# Side-chain swaps in a nanobody against KCTD9

The target is BTB/POZ domain-containing protein KCTD9 from Paenibacillus.

Target sequence: MSKKKKTMAIEAPILPIELPVLEQTELQSHAFFEMGIIQDCVWDGQQARKVIFDKIIFKNVTFTETALNEVELTDVIFDKCDLSNADFSDAIIHRTVFKNCKMIGMNLTGATLRNMIWKDNLADYSNFRMSDMKQVSFQDNSMGKSDFSFAKLQKLELFQCQIDQAQFSNTKLAGLDLSTCEFNGIAVAPEDLKDCVISREQAYVFVALFGLILKE

Starting nanobody, numbered sequentially along the chain: EVQLVESGGGLVQAGGSLRLFCAASGFSVEYSFTAWLRQAPGKRREWVADILLIDNTYYADSVKDRFTISRDNAKNTVSLQMNSLKPEDTAIYFCARSNYFDLSTPGGDLSLYAYWGQGTQVTVSS

Modelled complex:
């Protein structure tokens, strides 16, 4: 009867009971992939716009330097994939998981992100600039020097992530809990920190925003 | 077809231990949200523990520090190690799969569990 959609409830991918392994060809713009497992393939260096992936599990697939601009992902899992320097700018992504992936320098500029889990990824230098996130959780990721500038963040969780030198310029952090994260500094304006939660051990990072000099 | 089959139940004296197993078929436990729930005689079904596709685990207050949920992806099973058992732990224990993940309210609404096993009886005698 009652639907459970409370604070930080994240919808999991809705996947069929059985999914066939799909034979792979080159990516083409406007291609539509549905209802399958794509595994152990190399899709590096490809370019395709407005590709749709619906109910796909990617296992051990590489997308290194592949451009999938305006890709649409619905009910997708990336497991042990390499998306280093992949360009997913302006993507629309729903109910998608990235688990155990390498995503160094991945571009998600302008993406719309809904009901997502990012777990155990190496995602340093990843770019979420101007993205619009709702019900998104980042857990146990390395995300140093990632860029969240000009982002809209609703119901975002950062749990046990390394975010040293991450960029939050022009991004409101109200309600975000950073207390489990690791950083020696982040870029943020003081006015964007209202109601952001930190640990006592992290307080020194924010003191410098006020021009204070901490003596070693 | 999706199936969940529980095993490992039985009769145990208070203070004892049992390990329950949930064998899944038709889906991968690695990519699913799996939970243990229980129903004591004359009571409503209640959440016990869950394990998420991100390996986070959560426990009901009544079992915290006594029960441990774990997953074996190679065998496609989820297990529940139950230690320091009490008579109030007597119940039918069910393995279930959820279509939802909720970090802020673990256990949540039981309607979020789409698939259920038949259950295994655990009886803790005094």
């Amino acid at each position: 009867m009652s639907k459970k959609k409370k604070t930080m409830a994240i919808e999991a991918p809705i996947l069929p009971i059985e999914l066939p392994v799909l034979e792979q060809t080159e990516l083409q713009s406007h291609a539509f992939f549905e209802m399958g497992i794509i595994q152990d393939c190399v899709w590096d260096g490809q370019q395709a716009r407005k590709v749709i992936f619906d109910k796909i599990i990617f296992k051990n697939v590489t997308f290194t330097e592949t451009a999938l601009n305006e890709v649409e992902l619905t009910d997708v899992i990336f497991d042990k994939c390499d998306l280093s320097n992949a360009d997913f700018s302006d993507a629309i992504i729903h109910r998608t998981v990235f688990k155990n992936c390498k995503m160094i320098g991945m571009n998600l500029t302008g993406a719309t992100l809904r009901n997502m889990i990012w777990k155990d990824n190496l995602a340093d230098y990843s770019n979420f600039r101007m993205s619009d996130m709702k019900q998104v959780s980042f857990q146990d990721n390395s995300m140093g020097k990632s860029d969240f500038s000009f982002a809209k963040l609703q119901k975002l969780e950062l749990f046990q992530c390394q975010i040293d030198q991450a960029q939050f310029s022009n991004t409101k952090l109200a309600g975000l809990d950073l207390s489990t994260c690791e950083f020696n500094g982040i870029a943020v304006a003081p006015e964007d920190l209202k109601d952001c939660v930190i640990s006592r051990e992290q307080a020194y990072v924010f003191v410098a925003l006020f021009g204070l000099i901490l003596k070693e | 077809e999706v199936q969940l089959v529980e095993s490992g139940g039985g009769l145990v004296q208070a203070g004892g231990s049992l390990r329950l197993f949930c064998a899944a078929s038709g889906f991968s436990v690695e990519y699913s949200f799996t939970a243990w729930l229980r129903q004591a005689p004359g009571k409503r079904r209640e959440w016990v523990a869950d394990i998420l596709l991100i390996d986070n685990t959560y426990y009901a207050d009544s079992v915290k520090d006594r029960f441990t949920i774990s997953r074996d992806n190679a065998k496609n099973t989820v297990s529940l190690q139950m230690n320091s058992l009490k008579p109030e732990d007597t119940a039918i224990y069910f393995c279930a799969r959820s279509n939802y993940f909720d970090l802020s309210t673990p256990g949540g609404d039981l309607s979020l569990y789409a698939y259920w096993g038949q259950g295994t009886q655990v009886t803790v005698s005094s």

Nothing here has been assayed; all structures and effects on binding are a model's predictions.

## CDR3 and the CDR1 contact patch

In the P106D variant, predicted recognition of the target improves over the starting nanobody. Neither proline nor aspartate holds a steady target contact at this CDR3 position, but binder F101 gains packing on target P13 and V97. Removing the proline may let the loop settle differently, an indirect benefit. This candidate becomes the running best.

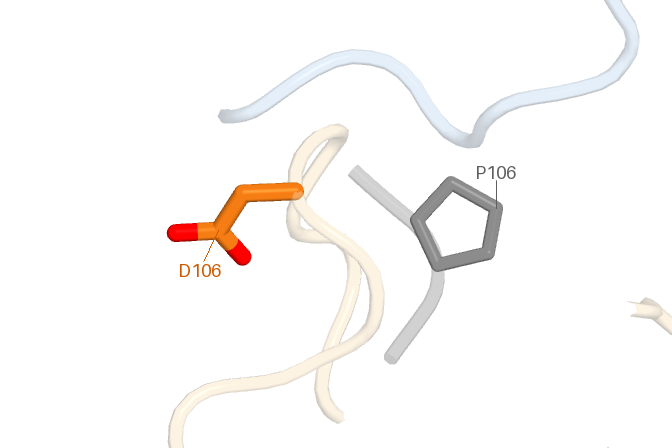
P106D, with the old binder overlaid on the new pose, the old side chain gray and the new one orange; target residues, blue in other close-ups, are too distant to appear. The close-ups each come from a single predicted structure, whose polar contacts are dashed; only those that persist from model to model count as bonds in the text.

The sequence containing Y31L and S104W is predicted to bind far more loosely than the running best. In CDR1, Y31 had packed on target I57 and I77 and hydrogen-bonded to target K59, while binder S104 had no stable partner. Leucine cannot make that hydrogen bond, a plausible cost, but the complex cannot be modelled reliably and the bulky tryptophan may contribute.

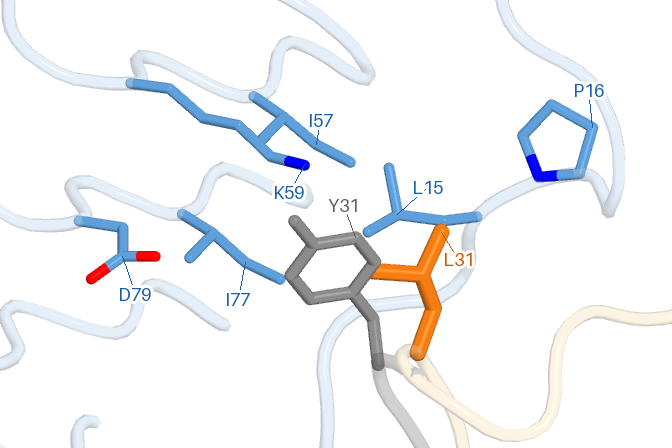
Y31L, shown with target I57, K59, I77 and D79.

Under S28V and Y100L, the computed affinity moves downward. Binder S28 had only grazed target P16 and I17, whereas Y100 in CDR3 lay against target loop residues A9, I10 and E11. Loss of the broad aromatic face is the likelier cause, although the swaps are not separated and the new binding geometry is uncertain.

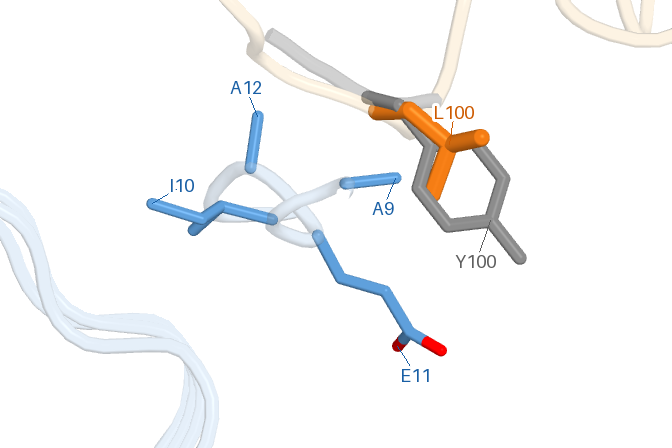
Y100L beside target A9, I10, E11 and A12.

In the T105A variant, modelled recognition is about equal to that of the running best. Alanine gives up threonine's packing on target K4, and binder F101 leaves target I10 and P13. Meanwhile, binder Y58 and S104 pick up target K5 and A9, respectively. These changes may cancel out, and the swap is not kept.

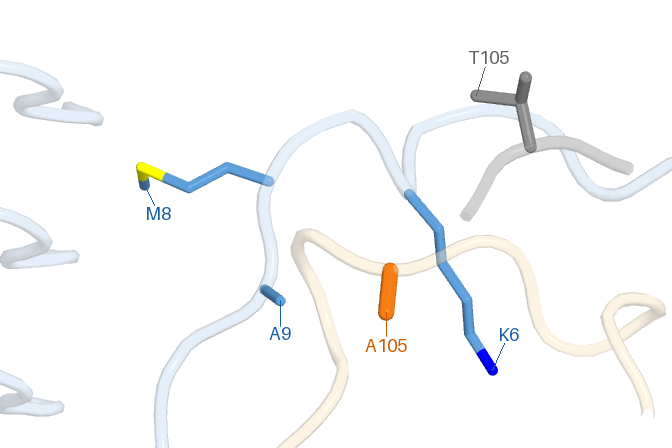
T105A near target K6, M8 and A9, with the old binder overlaid on the new pose.

## CDR2 and CDR3 along the target's strands and N-terminal loop

The sequence containing Y31N and L53F is expected to bind much more loosely. Asparagine is probably too small and polar to replace the tyrosine ring on target I57 and I77. In CDR2, L53 had packed on target V97 and made a backbone hydrogen bond to target K99, and phenylalanine might crowd that site. Without a trustworthy structure for this candidate, either explanation remains tentative.

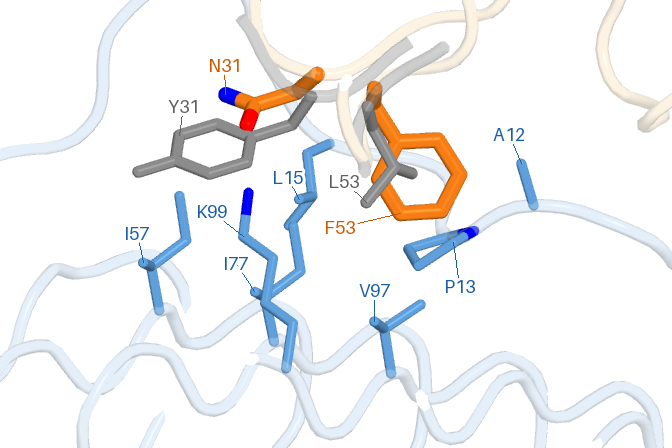
L53F and Y31N with target I57, I77, V97 and K99.

Under N56D, N99D and T105W, predicted affinity moves sharply upward. Where binder N56 had only brushed target K119, D56 packs on it and forms salt bridges with both it and target K99, despite the like charge of target D120 nearby. Binder D99 preserves the backbone hydrogen bond to target A12. W105 extends threonine's packing on target K4 to K3 and adds a backbone hydrogen bond with K4. Pairing an acid with the lysines is an attractive explanation, but no swap is tested alone. All three are carried forward.

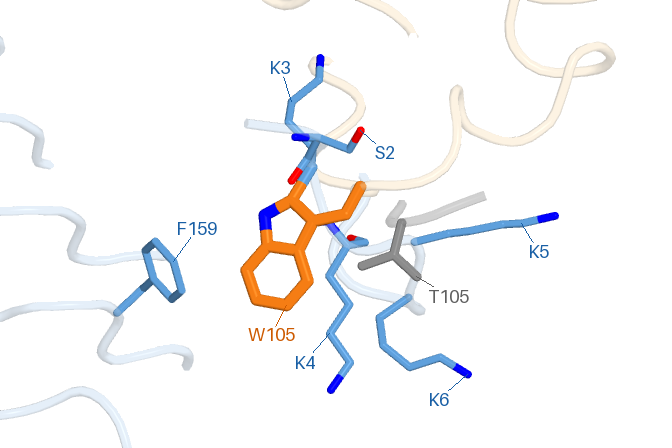
T105W alongside target S2 through K6 and F159.

In the variant with F101S, L103I and S104R, computed recognition is poorer than in the running best. Binder S101 keeps the backbone hydrogen bond to target I10 and packing on A12 and I117, but lacks the ring's reach to P13 and V97. I103 loses leucine's faint contacts, and R104 trades packing on target K4 and K5 for a salt bridge with target E157. The nanobody shifts, and the new charge pair apparently fails to offset the lost packing.

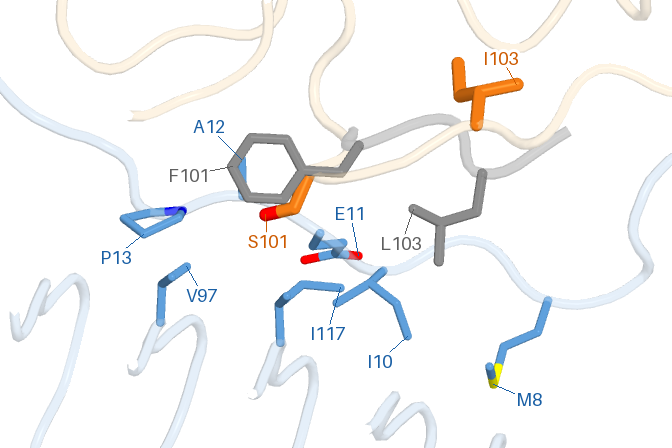
F101S and L103I with target I10, A12, P13, V97 and I117.

The sequence containing I54Y alone is predicted to bind far more loosely. In CDR2, isoleucine had packed on target D79 and K99, and tyrosine retains only K99. Binder L53 also loses target I117, and binder D55 loses its salt bridge with target K99. The long aromatic side chain seems to fit poorly against these strands, unsettling its neighbours.

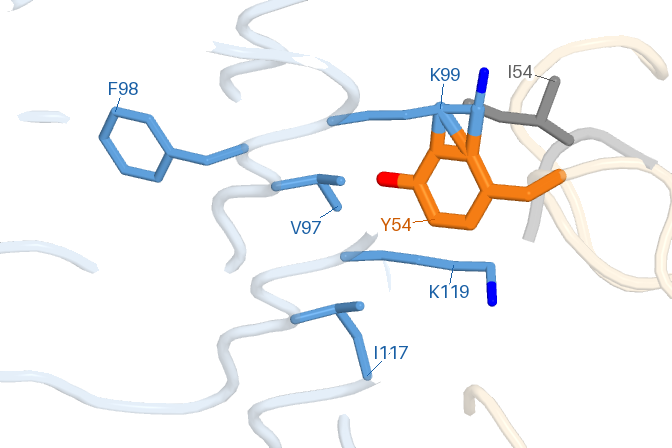
I54Y near target V97, K99, I117 and K119, with the old binder overlaid on the new pose.

Under F101V, W105Y and D106Q, modelled affinity falls. Binder V101 keeps the backbone bond to target I10 and packing on I117, but no longer covers A12, P13 or V97. Y105 loses tryptophan's hold on target K3 and K4, while Q106, at a previously unengaged position, merely skims target K5. The nanobody is again displaced, consistent with a need for the ring at 101, though the other swaps may share responsibility.

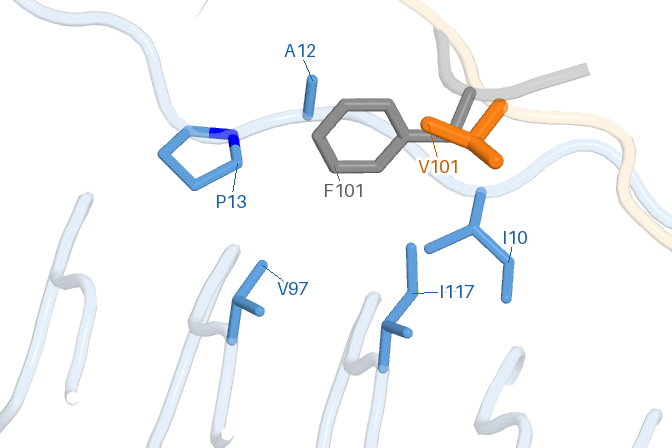
F101V among target I10, A12, P13, V97 and I117.

In the variant with F33D, I54V and W105T, predicted recognition is poorer than in the running best. Binder position 33 has no lasting contact before or after. V54 packs on target K119 instead of D79 and K99, and binder D56 loses its salt bridge with target K99. T105 still rests on target K4, without the backbone bond or the K3 contact. A disturbed CDR2 could explain the decline, as could the weaker grip on the target's N-terminal loop.

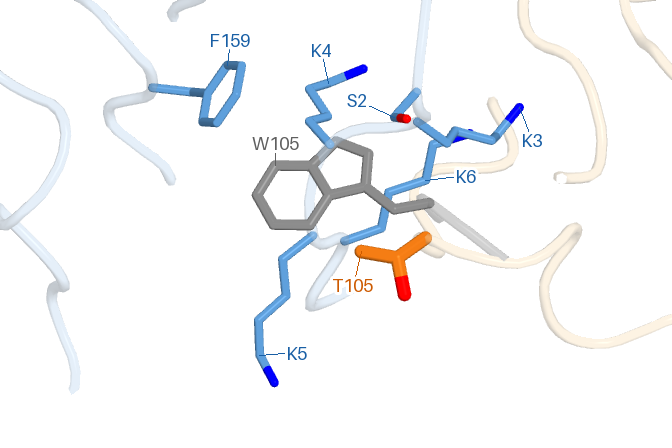
W105T beside target S2 through K6 and F159.

The sequence containing D50L and D109L is expected to bind much less tightly. Neither aspartate had a steady target contact. L50 in CDR2 still has none, while L109 in CDR3 packs on target T7. The binder changes position, and its L53 loses both the backbone bond to target K99 and packing on I117. Direct contacts at the swapped sites do not explain the loss; one or both aspartates may support the loop shapes.

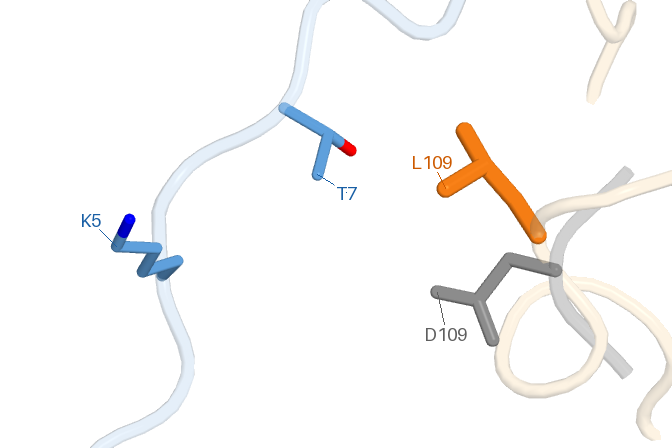
D109L with target K5 and T7.

## The middle of CDR3 and the CDR1 patch

Under D102G and W105V, computed affinity moves downward. Binder D102 had no stable partner, and glycine only just reaches target M8. V105 makes a backbone hydrogen bond with target K6 in place of K4 and loses tryptophan's packing, although binder W47 now meets target K3. Reduced packing at 105 or a more flexible loop could be responsible.

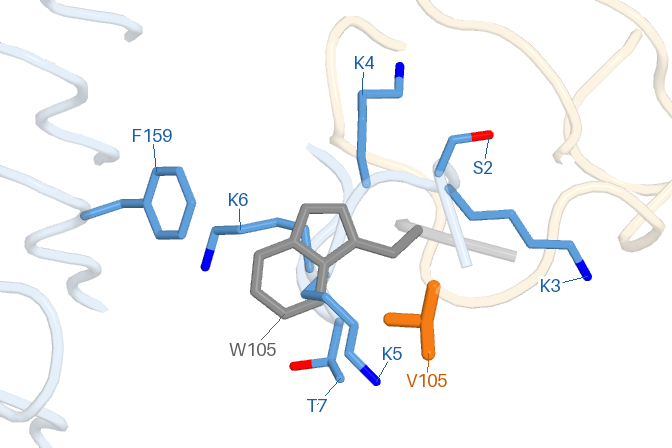
W105V along target S2 through T7, with target F159.

In the variant with L103F and W105T, predicted recognition improves over the running best. Binder L103 had made only glancing contacts, whereas F103 packs on target strand residues I117, K119 and Q139 and forms a backbone hydrogen bond to target T7. T105 exchanges tryptophan's contacts at target K3 and K4 for packing and hydrogen bonds at K5. Elsewhere, binder Y31 switches its hydrogen bond from target K59 to D79, and binder L53 packs on target K99 but loses its backbone bond there and its contact with I117. The ring plausibly fills a surface that leucine left open, though its contribution is not isolated. Both swaps are carried forward.

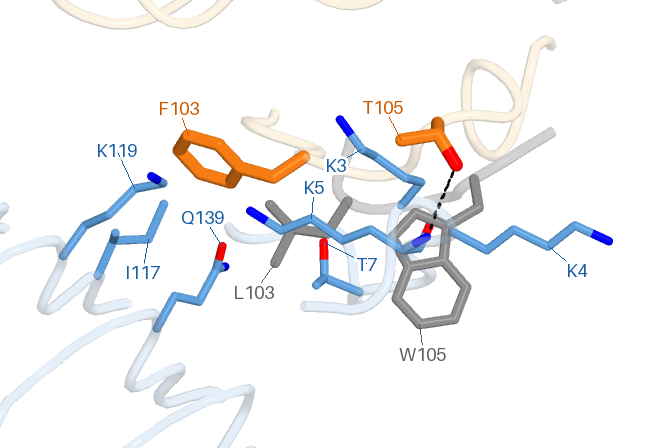
L103F and W105T with target K3, K4, K5, T7, I117, K119 and Q139.

The sequence containing Y31D and F101W is predicted to bind far more loosely. No dependable complex emerges, so the explanation rests on the old contacts. Aspartate would remove the ring from target I57, K59 and I77 and bring a negative charge near target D79. Tryptophan may overfill the site that binder F101 occupies among target A12, P13, V97 and I117.

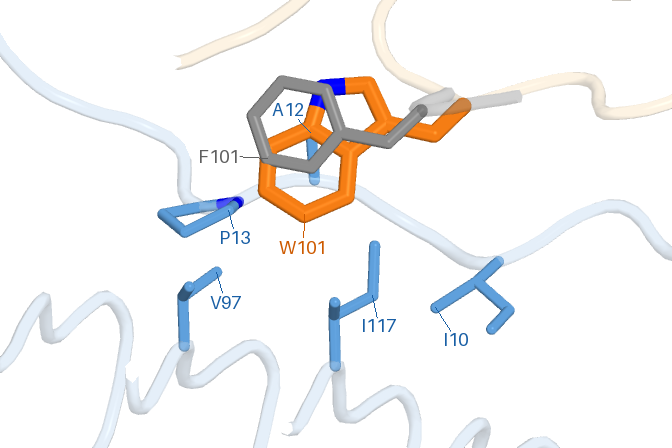
F101W with target I10, A12, P13, V97 and I117.

Under D102R, modelled affinity declines. Aspartate's packing on target A9 gives way to a hydrogen bond from arginine to the backbone of target T7. Binder S104 loses its own bond to that backbone and its packing on target K6, and binder T105 no longer packs on target K5. Arginine appears to displace its neighbours, and its charge may be unwelcome beside this lysine-rich loop.

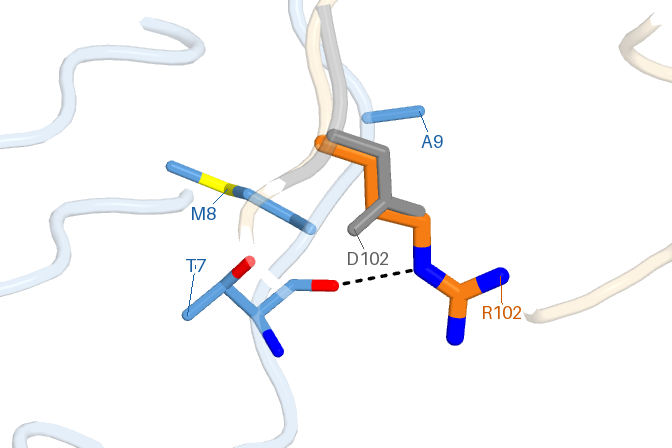
D102R next to target T7, M8 and A9.

## The whole interface

The best candidate overall carries N56D, N99D, L103F and P106D, with position 105 back at threonine. It is predicted to bind far better than the starting nanobody, and its interface is modelled with confidence.

Final sequence: EVQLVESGGGLVQAGGSLRLFCAASGFSVEYSFTAWLRQAPGKRREWVADILLIDDTYYADSVKDRFTISRDNAKNTVSLQMNSLKPEDTAIYFCARSDYFDFSTDGGDLSLYAYWGQGTQVTVSS

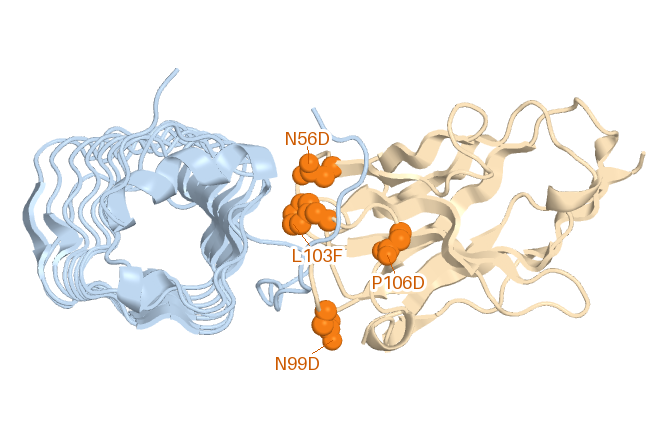
The final complex, with the target pale blue, the binder pale orange and side chains that differ from the start as orange spheres.

Against the target's strands, the predictions favor hydrophobic side chains of well-matched size. These are tyrosine at binder position 31 over target I57 and I77, leucine at 53 and isoleucine at 54 around target K99, and phenylalanines at 101 and 103 around target I117. They also favor an aspartate at binder position 56, paired with target K99 and K119.

Along the target's N-terminal loop, the favored CDR3 makes backbone hydrogen bonds from positions 99, 101, 103 and 105 and lays Y100 over target A9 to E11. It has small hydroxyl side chains at 104 and 105 and aspartates at 102 and 106, the latter forming a salt bridge with target K6 in the final complex.

The clearest changes to avoid are tyrosine at 54 and arginine at 102, each unfavorable on its own. On the less direct evidence of combined swaps, the predictions also disfavor removing the rings at 31 and 100, shrinking or enlarging F101, and replacing the binder's D50 and D109 together with leucine.